The target is the DNA/RNA-binding protein Alba from unclassified Methanomassiliicoccales.

Target sequence: MFEGNVMFVGKKPIMSYVLTAVPKLEELGGLTVRARGMSISKAVDIALILQDRYVKECHIDAIDIRTEVLDGENGEKVKVSSIEIRLSSPVTTAK

Starting antibody Fv, numbered sequentially along each chain: VH: EVQLVESGGGLVQPGGSLRLSCAASGYTSKYLADHWVRQAPGKGLEWVGYNSPYDGDTNYNEKFKGRFTISSDKSKNTAYLQMNSLRAEDTAVYYCSRGYPYGPLYYWGQGTLVTVSS VL: DIQMTQSPSSLSASVGDRVTITCRASQALDGFLAWYQQKPGKAPKLLIYSIEELQTGVPSRFSGSGSGTDFTLTISSLQPEDFATYYCQEEYNGVLTFGQGTKVEIK

All structures and binding outcomes here are computed predictions, untested by experiment.

Light-chain Gly31, in CDR-L1, only grazes target Pro13 and Met15. Is Gly31Phe an upgrade?

No, it is predicted to be more of a sidegrade, and the starting design remains the parent. The new ring rests against target Ile14 and Met15, but the added contact brings no evident benefit.

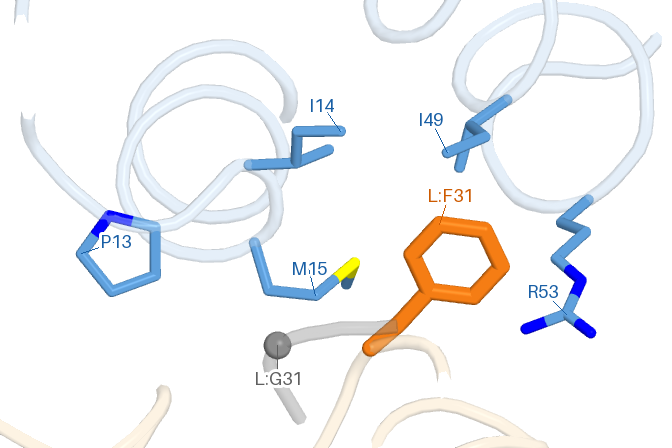
Light-chain Gly31Phe beside target Pro13, Ile14 and Met15, with the old residue gray, the new one orange and the target's residues blue. Only one of the repeated predictions is pictured each time, with dashes for its possible hydrogen bonds; the description keeps to bonds found in a majority of the models.

Light-chain Glu53 forms a salt bridge with target Lys12 and a hydrogen bond with Ser16, while light-chain Ile51 touches target Pro13. Heavy-chain Tyr106 brushes target Leu19, and heavy-chain Asp34 has no steady contact. Does heavy-chain Asp34Asn + Tyr106Phe with light-chain Ile51Thr + Glu53Ile make the binder stick better?

No, predicted binding worsens. Light-chain Ile53 still touches target Ser16 but cannot make either polar bond. Light-chain Thr51 loses hold of the target, and its neighbours Ser50 and Glu52 also shed contacts. Disruption of this CDR-L2 network is a likely cause, though no edit is isolated.

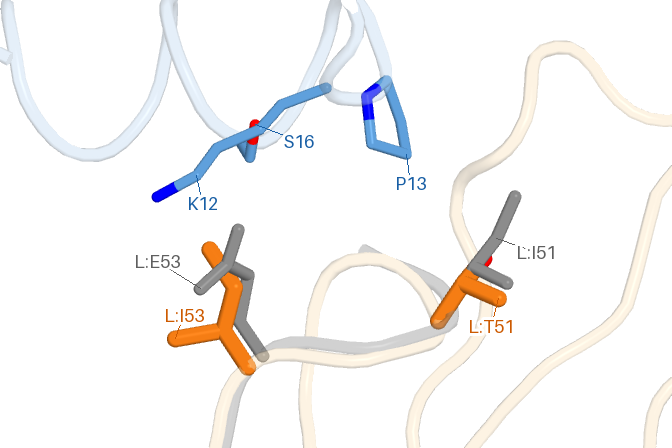
Light-chain Ile51Thr + Glu53Ile with target Lys12, Pro13 and Ser16.

Heavy-chain Tyr102, in CDR-H3, lies against target Arg53 and Tyr54. What does Tyr102Arg do to complex formation?

Complex formation is predicted to be strongly disfavoured, and no reliable bound arrangement emerges. The site probably depends on the broad tyrosine ring, and a positive charge beside target Arg53 may add repulsion.

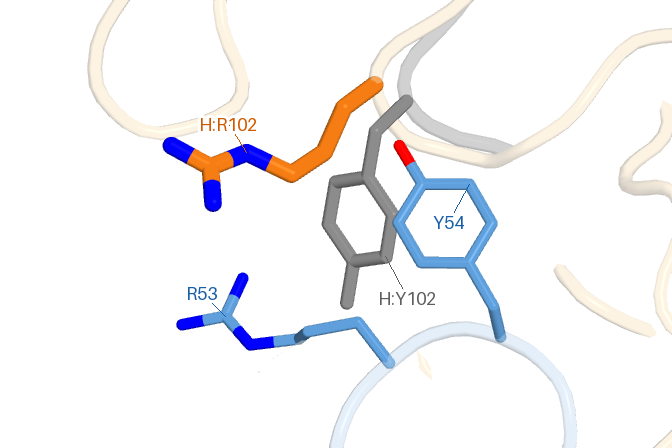
Heavy-chain Tyr102Arg with target Arg53 and Tyr54.

Light-chain Gly94, in CDR-L3, makes no lasting contact with the target. Should you expect Gly94Thr to boost binding?

No, expect a steep decline. The mutant cannot be placed on the target with confidence. No direct contact explains this, but the loop may need glycine's small size or backbone freedom, which branched threonine lacks.

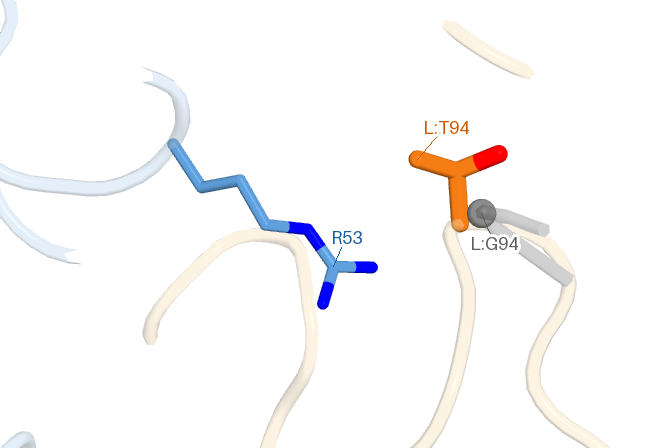
Light-chain Gly94Thr, overlaid on the parent's pose, with target Arg53.

Heavy-chain Ser29 hydrogen-bonds to target Glu26, heavy-chain Asp55 pairs with target Lys56, and heavy-chain Tyr102 covers target Arg53 and Tyr54. Light-chain Gly31 skims target Pro13 and Met15. How does heavy-chain Ser29Tyr + Asp55Glu + Tyr102Phe with light-chain Gly31Gln stack up against the parent?

It falls far behind in predicted binding, with no dependable pose. Crowding at heavy-chain position 29 or loss of the hydroxyl at 102 could contribute, but this mutant cannot separate the four edits.

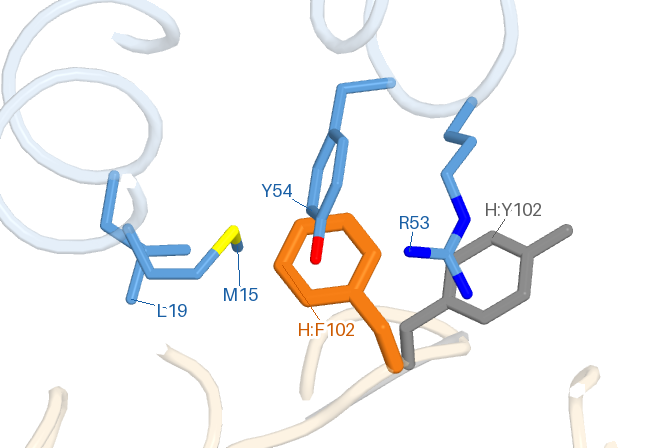
Heavy-chain Tyr102Phe, overlaid on the parent's pose, with target Met15, Leu19, Arg53 and Tyr54.

Heavy-chain Asp55 makes its salt bridge to target Lys56 from CDR-H2. Is Asp55Glu alone an upgrade?

No, it is a predicted sidegrade and is not kept. The longer glutamate leans on target Lys56 in place of the salt bridge, apparently an even trade. This edit alone is therefore unlikely to explain the previous mutant's collapse.

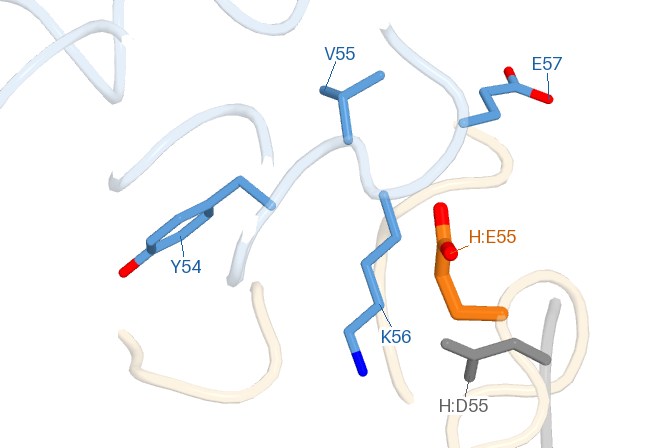
Heavy-chain Asp55Glu with target Lys56 and its neighbours.

Light-chain Ser50, in CDR-L2, nestles against target Met15 and Ser16, hydrogen-bonding to both the backbone and side chain of the latter. Does Ser50Pro make the binder stick better?

No, modelled binding gets worse. Proline touches target Pro13, Met15 and Ser16 but makes neither hydrogen bond, and light-chain Glu52 and Glu53 lose some packing. Its nonpolar ring seems a poor substitute for a well-placed hydroxyl.

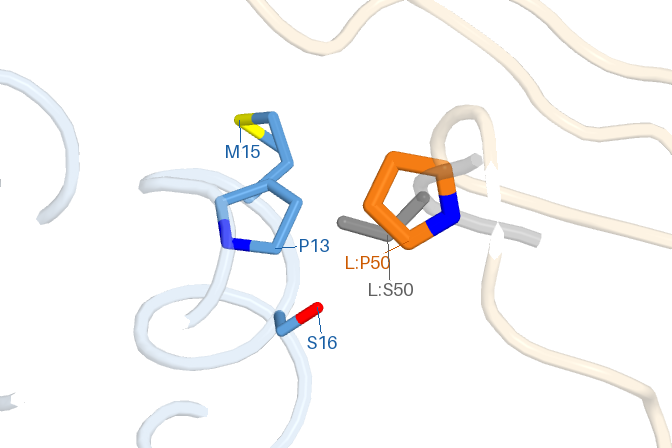
Light-chain Ser50Pro with target Pro13, Met15 and Ser16.

Heavy-chain Tyr100, in CDR-H3, sits on the hydrophobic patch of target Leu19, Val22 and Tyr54. How does Tyr100Phe affect complex formation?

Complex formation is predicted to be disfavoured. Phenylalanine reaches the same residues, so the contacts do not explain the loss. The hydroxyl, the only part removed, presumably has a subtler role.

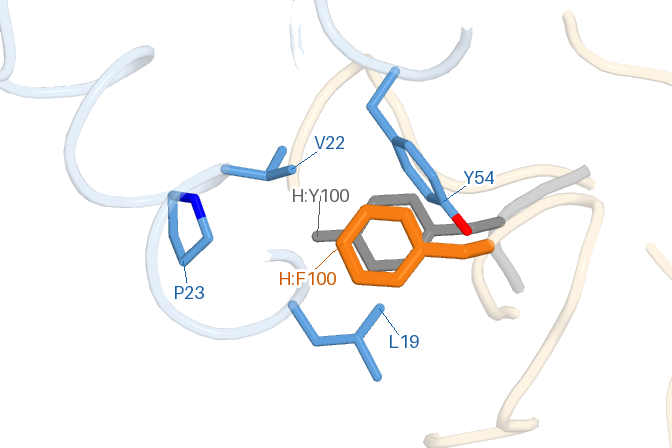
Heavy-chain Tyr100Phe with target Leu19, Val22, Pro23 and Tyr54.

Heavy-chain Tyr27, in CDR-H1, makes only glancing contact with target Glu26. Should you expect Tyr27Arg to boost binding?

Yes, a boost is predicted, and this mutant becomes the parent. Arginine reaches Ala94 near the target's C-terminus. Heavy-chain Tyr31 and Tyr54 gain contact with target Lys56, and the former shifts its hydrogen bond to the backbone of target Glu57. Meanwhile, heavy-chain Tyr100 and Tyr102 release target Leu19 and Tyr54, respectively. The gain may reflect this wider resettling as much as arginine's own contact.

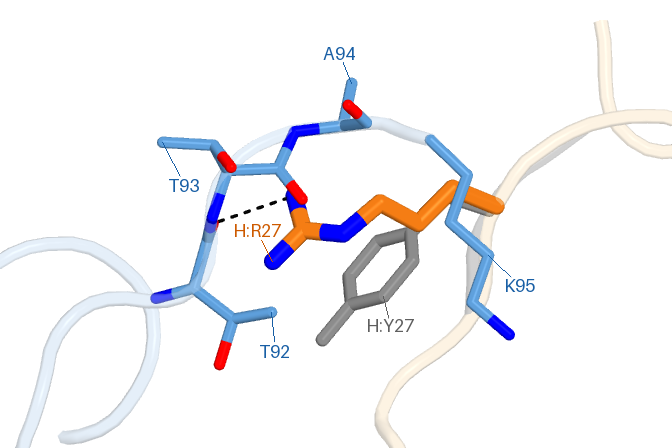
Heavy-chain Tyr27Arg, with the earlier binder overlaid on the mutant's pose, near target Thr92 through Lys95.

Heavy-chain Arg27, Tyr102 and Pro104 now touch target Ala94, Arg53 and Leu19, respectively. Light-chain Glu53 pairs with target Lys12 and rests on Ser16. How does heavy-chain Arg27Tyr + Tyr102Pro + Pro104Val with light-chain Glu53Thr compare with the parent?

It is far behind in predicted binding, and its placement is uncertain. Moving a proline within CDR-H3 may distort that loop, but the mutant also reverses the previous edit and removes a salt-bridging acid, so the cause remains open.

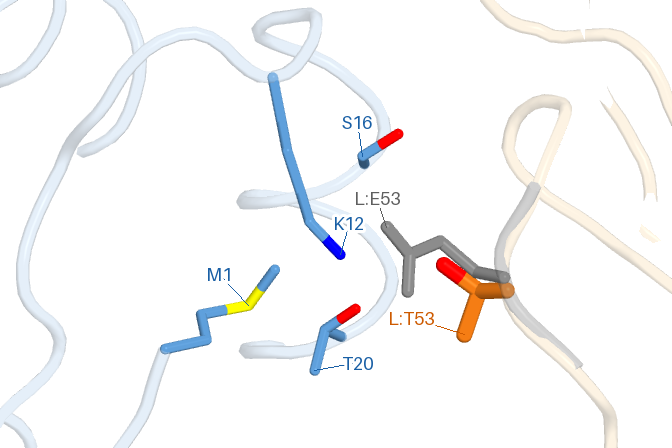
Light-chain Glu53Thr, overlaid on the parent's pose, with target Lys12, Ser16 and Thr20.

Light-chain Phe32 contacts target Met15 and Leu19, and light-chain Ile51 contacts target Pro13. Light-chain Tyr49, in the framework, lies on target Leu19 and Thr20 and hydrogen-bonds to the latter. Heavy-chain Leu32 has no regular target partner. Is heavy-chain Leu32Phe with light-chain Phe32Gly + Tyr49Trp + Ile51Glu an upgrade?

Yes, it is a predicted upgrade, and all four edits carry forward. Light-chain Trp49 covers target Leu19, light-chain Gly32 and Glu51 only brush the target, and heavy-chain Phe32 still has no steady contact. Elsewhere, heavy-chain Lys30 and Tyr31 gain hydrogen bonds to target Glu26 and the Glu57 side chain, and heavy-chain Asp57 pairs with target Lys56. The contacts recently gained by heavy-chain Arg27 and Tyr31 disappear. The Fv may sit better overall, but no single edit can take the credit.

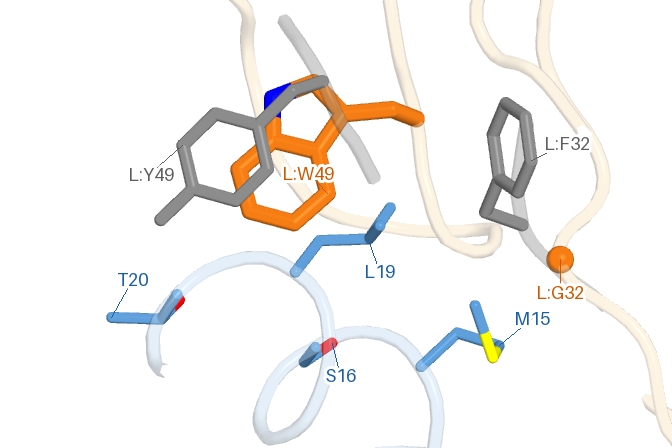
Light-chain Phe32Gly + Tyr49Trp with target Met15, Ser16, Leu19 and Thr20.

Heavy-chain Tyr54, in CDR-H2, presses against target Glu57 and hydrogen-bonds to it. Does Tyr54Ile make the binder stick better?

No, predicted binding weakens. Isoleucine keeps the packing but loses the hydrogen bond, suggesting that this target carboxylate prefers a donor to a purely hydrophobic neighbour.

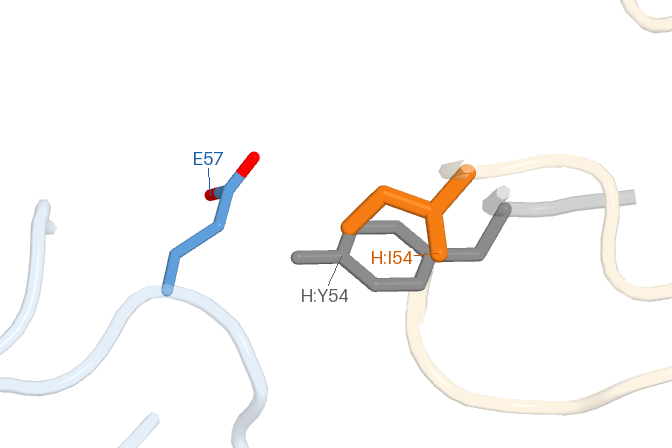
Heavy-chain Tyr54Ile with target Glu57.

Heavy-chain Asp55 still forms a salt bridge with target Lys56. What does Asp55Glu do to complex formation in this parent?

It is predicted to leave complex formation about the same, so aspartate stays. Glutamate trades the salt bridge for packing on target Lys56 and a hydrogen bond to its backbone. The position again seems to accept either acid.

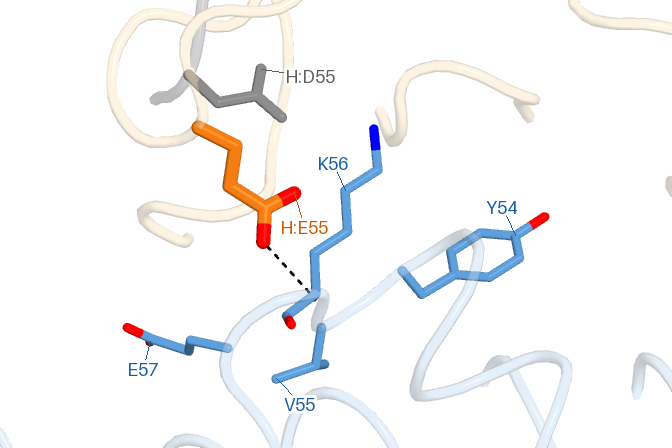
Heavy-chain Asp55Glu alongside target Tyr54 through Glu57.

Heavy-chain Tyr102 rests on both target Arg53 and Tyr54 in this parent. Should you expect Tyr102Pro alone to boost binding?

No, expect a large decline. Proline touches the same residues, so the contacts alone do not account for it. Proline probably cannot replace the broad aromatic surface, which arginine also lacks, and it may strain the loop.

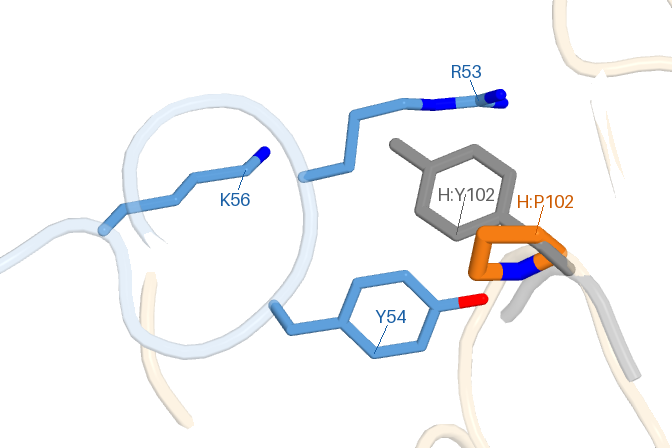
Heavy-chain Tyr102Pro with target Arg53, Tyr54 and Lys56.

Heavy-chain Tyr31, in CDR-H1, spans target Glu26, Val55 and Glu57, hydrogen-bonding to the last. How does Tyr31Lys stack up against the parent?

It trails in predicted binding. Lysine forms a salt bridge with target Glu57 and touches Glu26, but leaves Val55. Heavy-chain Ser29 and Lys30 lose their hydrogen bonds to target Glu26, and heavy-chain Lys30 loses its own bridge to target Glu57. The new lysine seems to compete with its neighbour while giving up the ring's packing.

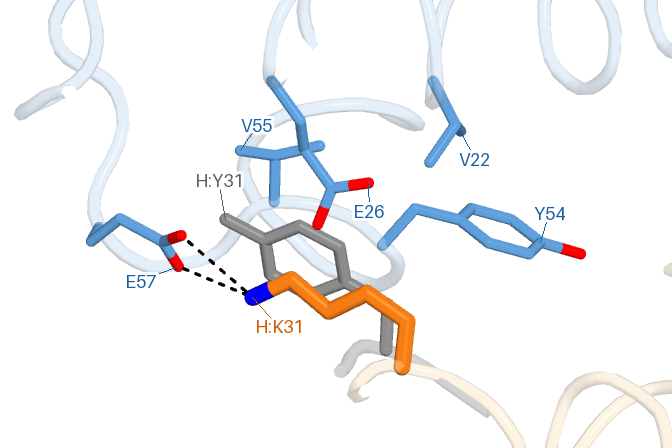
Heavy-chain Tyr31Lys with target Glu26, Val55 and Glu57.

Light-chain Leu96, in CDR-L3, has no sustained contact with the target. Is Leu96Phe an upgrade?

Yes, an upgrade is predicted, and the edit is kept. Phenylalanine also stays off the target, but heavy-chain Tyr54 gains packing on target Lys56 and a hydrogen bond to its backbone, while the backbone of heavy-chain Tyr102 bonds to target Tyr54. Salt bridges from heavy-chain Asp57 to target Lys56 and from light-chain Glu91 to target Arg53 are lost. The effect is probably indirect, perhaps through packing between the antibody's chains.

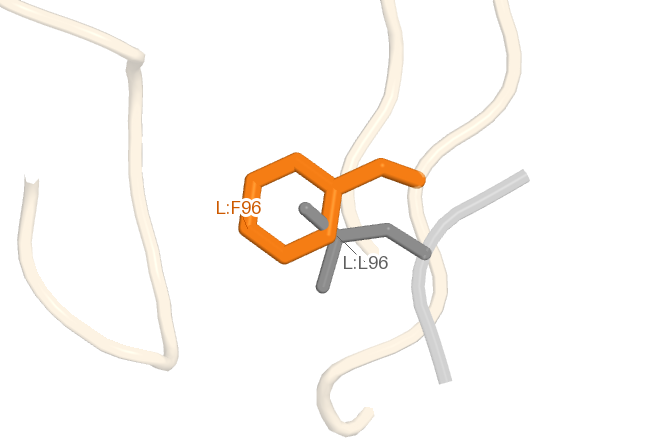
Light-chain Leu96Phe, with no target residue close enough to be drawn.

This mutant is the best design overall, with a confidently modelled interface and far better predicted binding than the start. It carries heavy-chain Tyr27Arg + Leu32Phe and light-chain Phe32Gly + Tyr49Trp + Ile51Glu + Leu96Phe.

Final sequence: VH: EVQLVESGGGLVQPGGSLRLSCAASGRTSKYFADHWVRQAPGKGLEWVGYNSPYDGDTNYNEKFKGRFTISSDKSKNTAYLQMNSLRAEDTAVYYCSRGYPYGPLYYWGQGTLVTVSS VL: DIQMTQSPSSLSASVGDRVTITCRASQALDGGLAWYQQKPGKAPKLLIWSEEELQTGVPSRFSGSGSGTDFTLTISSLQPEDFATYYCQEEYNGVFTFGQGTKVEIK

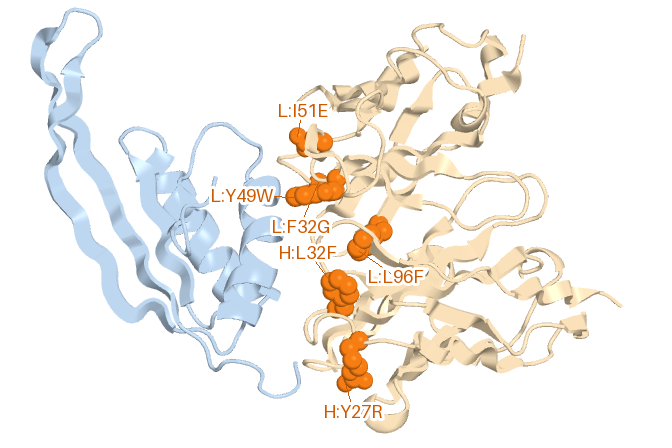
The whole final complex, with the target pale blue, the binder pale orange and the side chains that differ from the start as orange spheres.

Against Alba, the predictions favour an interface built on heavy-chain tyrosines: Tyr100 on target Leu19, Val22 and Tyr54, Tyr102 on target Arg53 and Tyr54, and the binder's Tyr31 and Tyr54 hydrogen-bonding to target Glu57. Around them, heavy-chain Ser29 and Lys30 supply donors and a positive charge to target Glu26 and Glu57, while either acid at heavy-chain position 55 suits target Lys56.

In the light chain, they favour a small hydroxyl at position 50 for target Ser16 and, less certainly, an acid at 53 for target Lys12. The best design also sets light-chain Trp49 on target Leu19 and light-chain Asp30 against the backbone of target Ile14 and Met15. Arginine at heavy-chain 27 and phenylalanine at light-chain 96 are favoured too, apparently for indirect effects.

The predictions argue against replacing the four tyrosines, especially heavy-chain Tyr102, against trading hydrogen bonds for nonpolar contact, and against threonine in place of light-chain Gly94.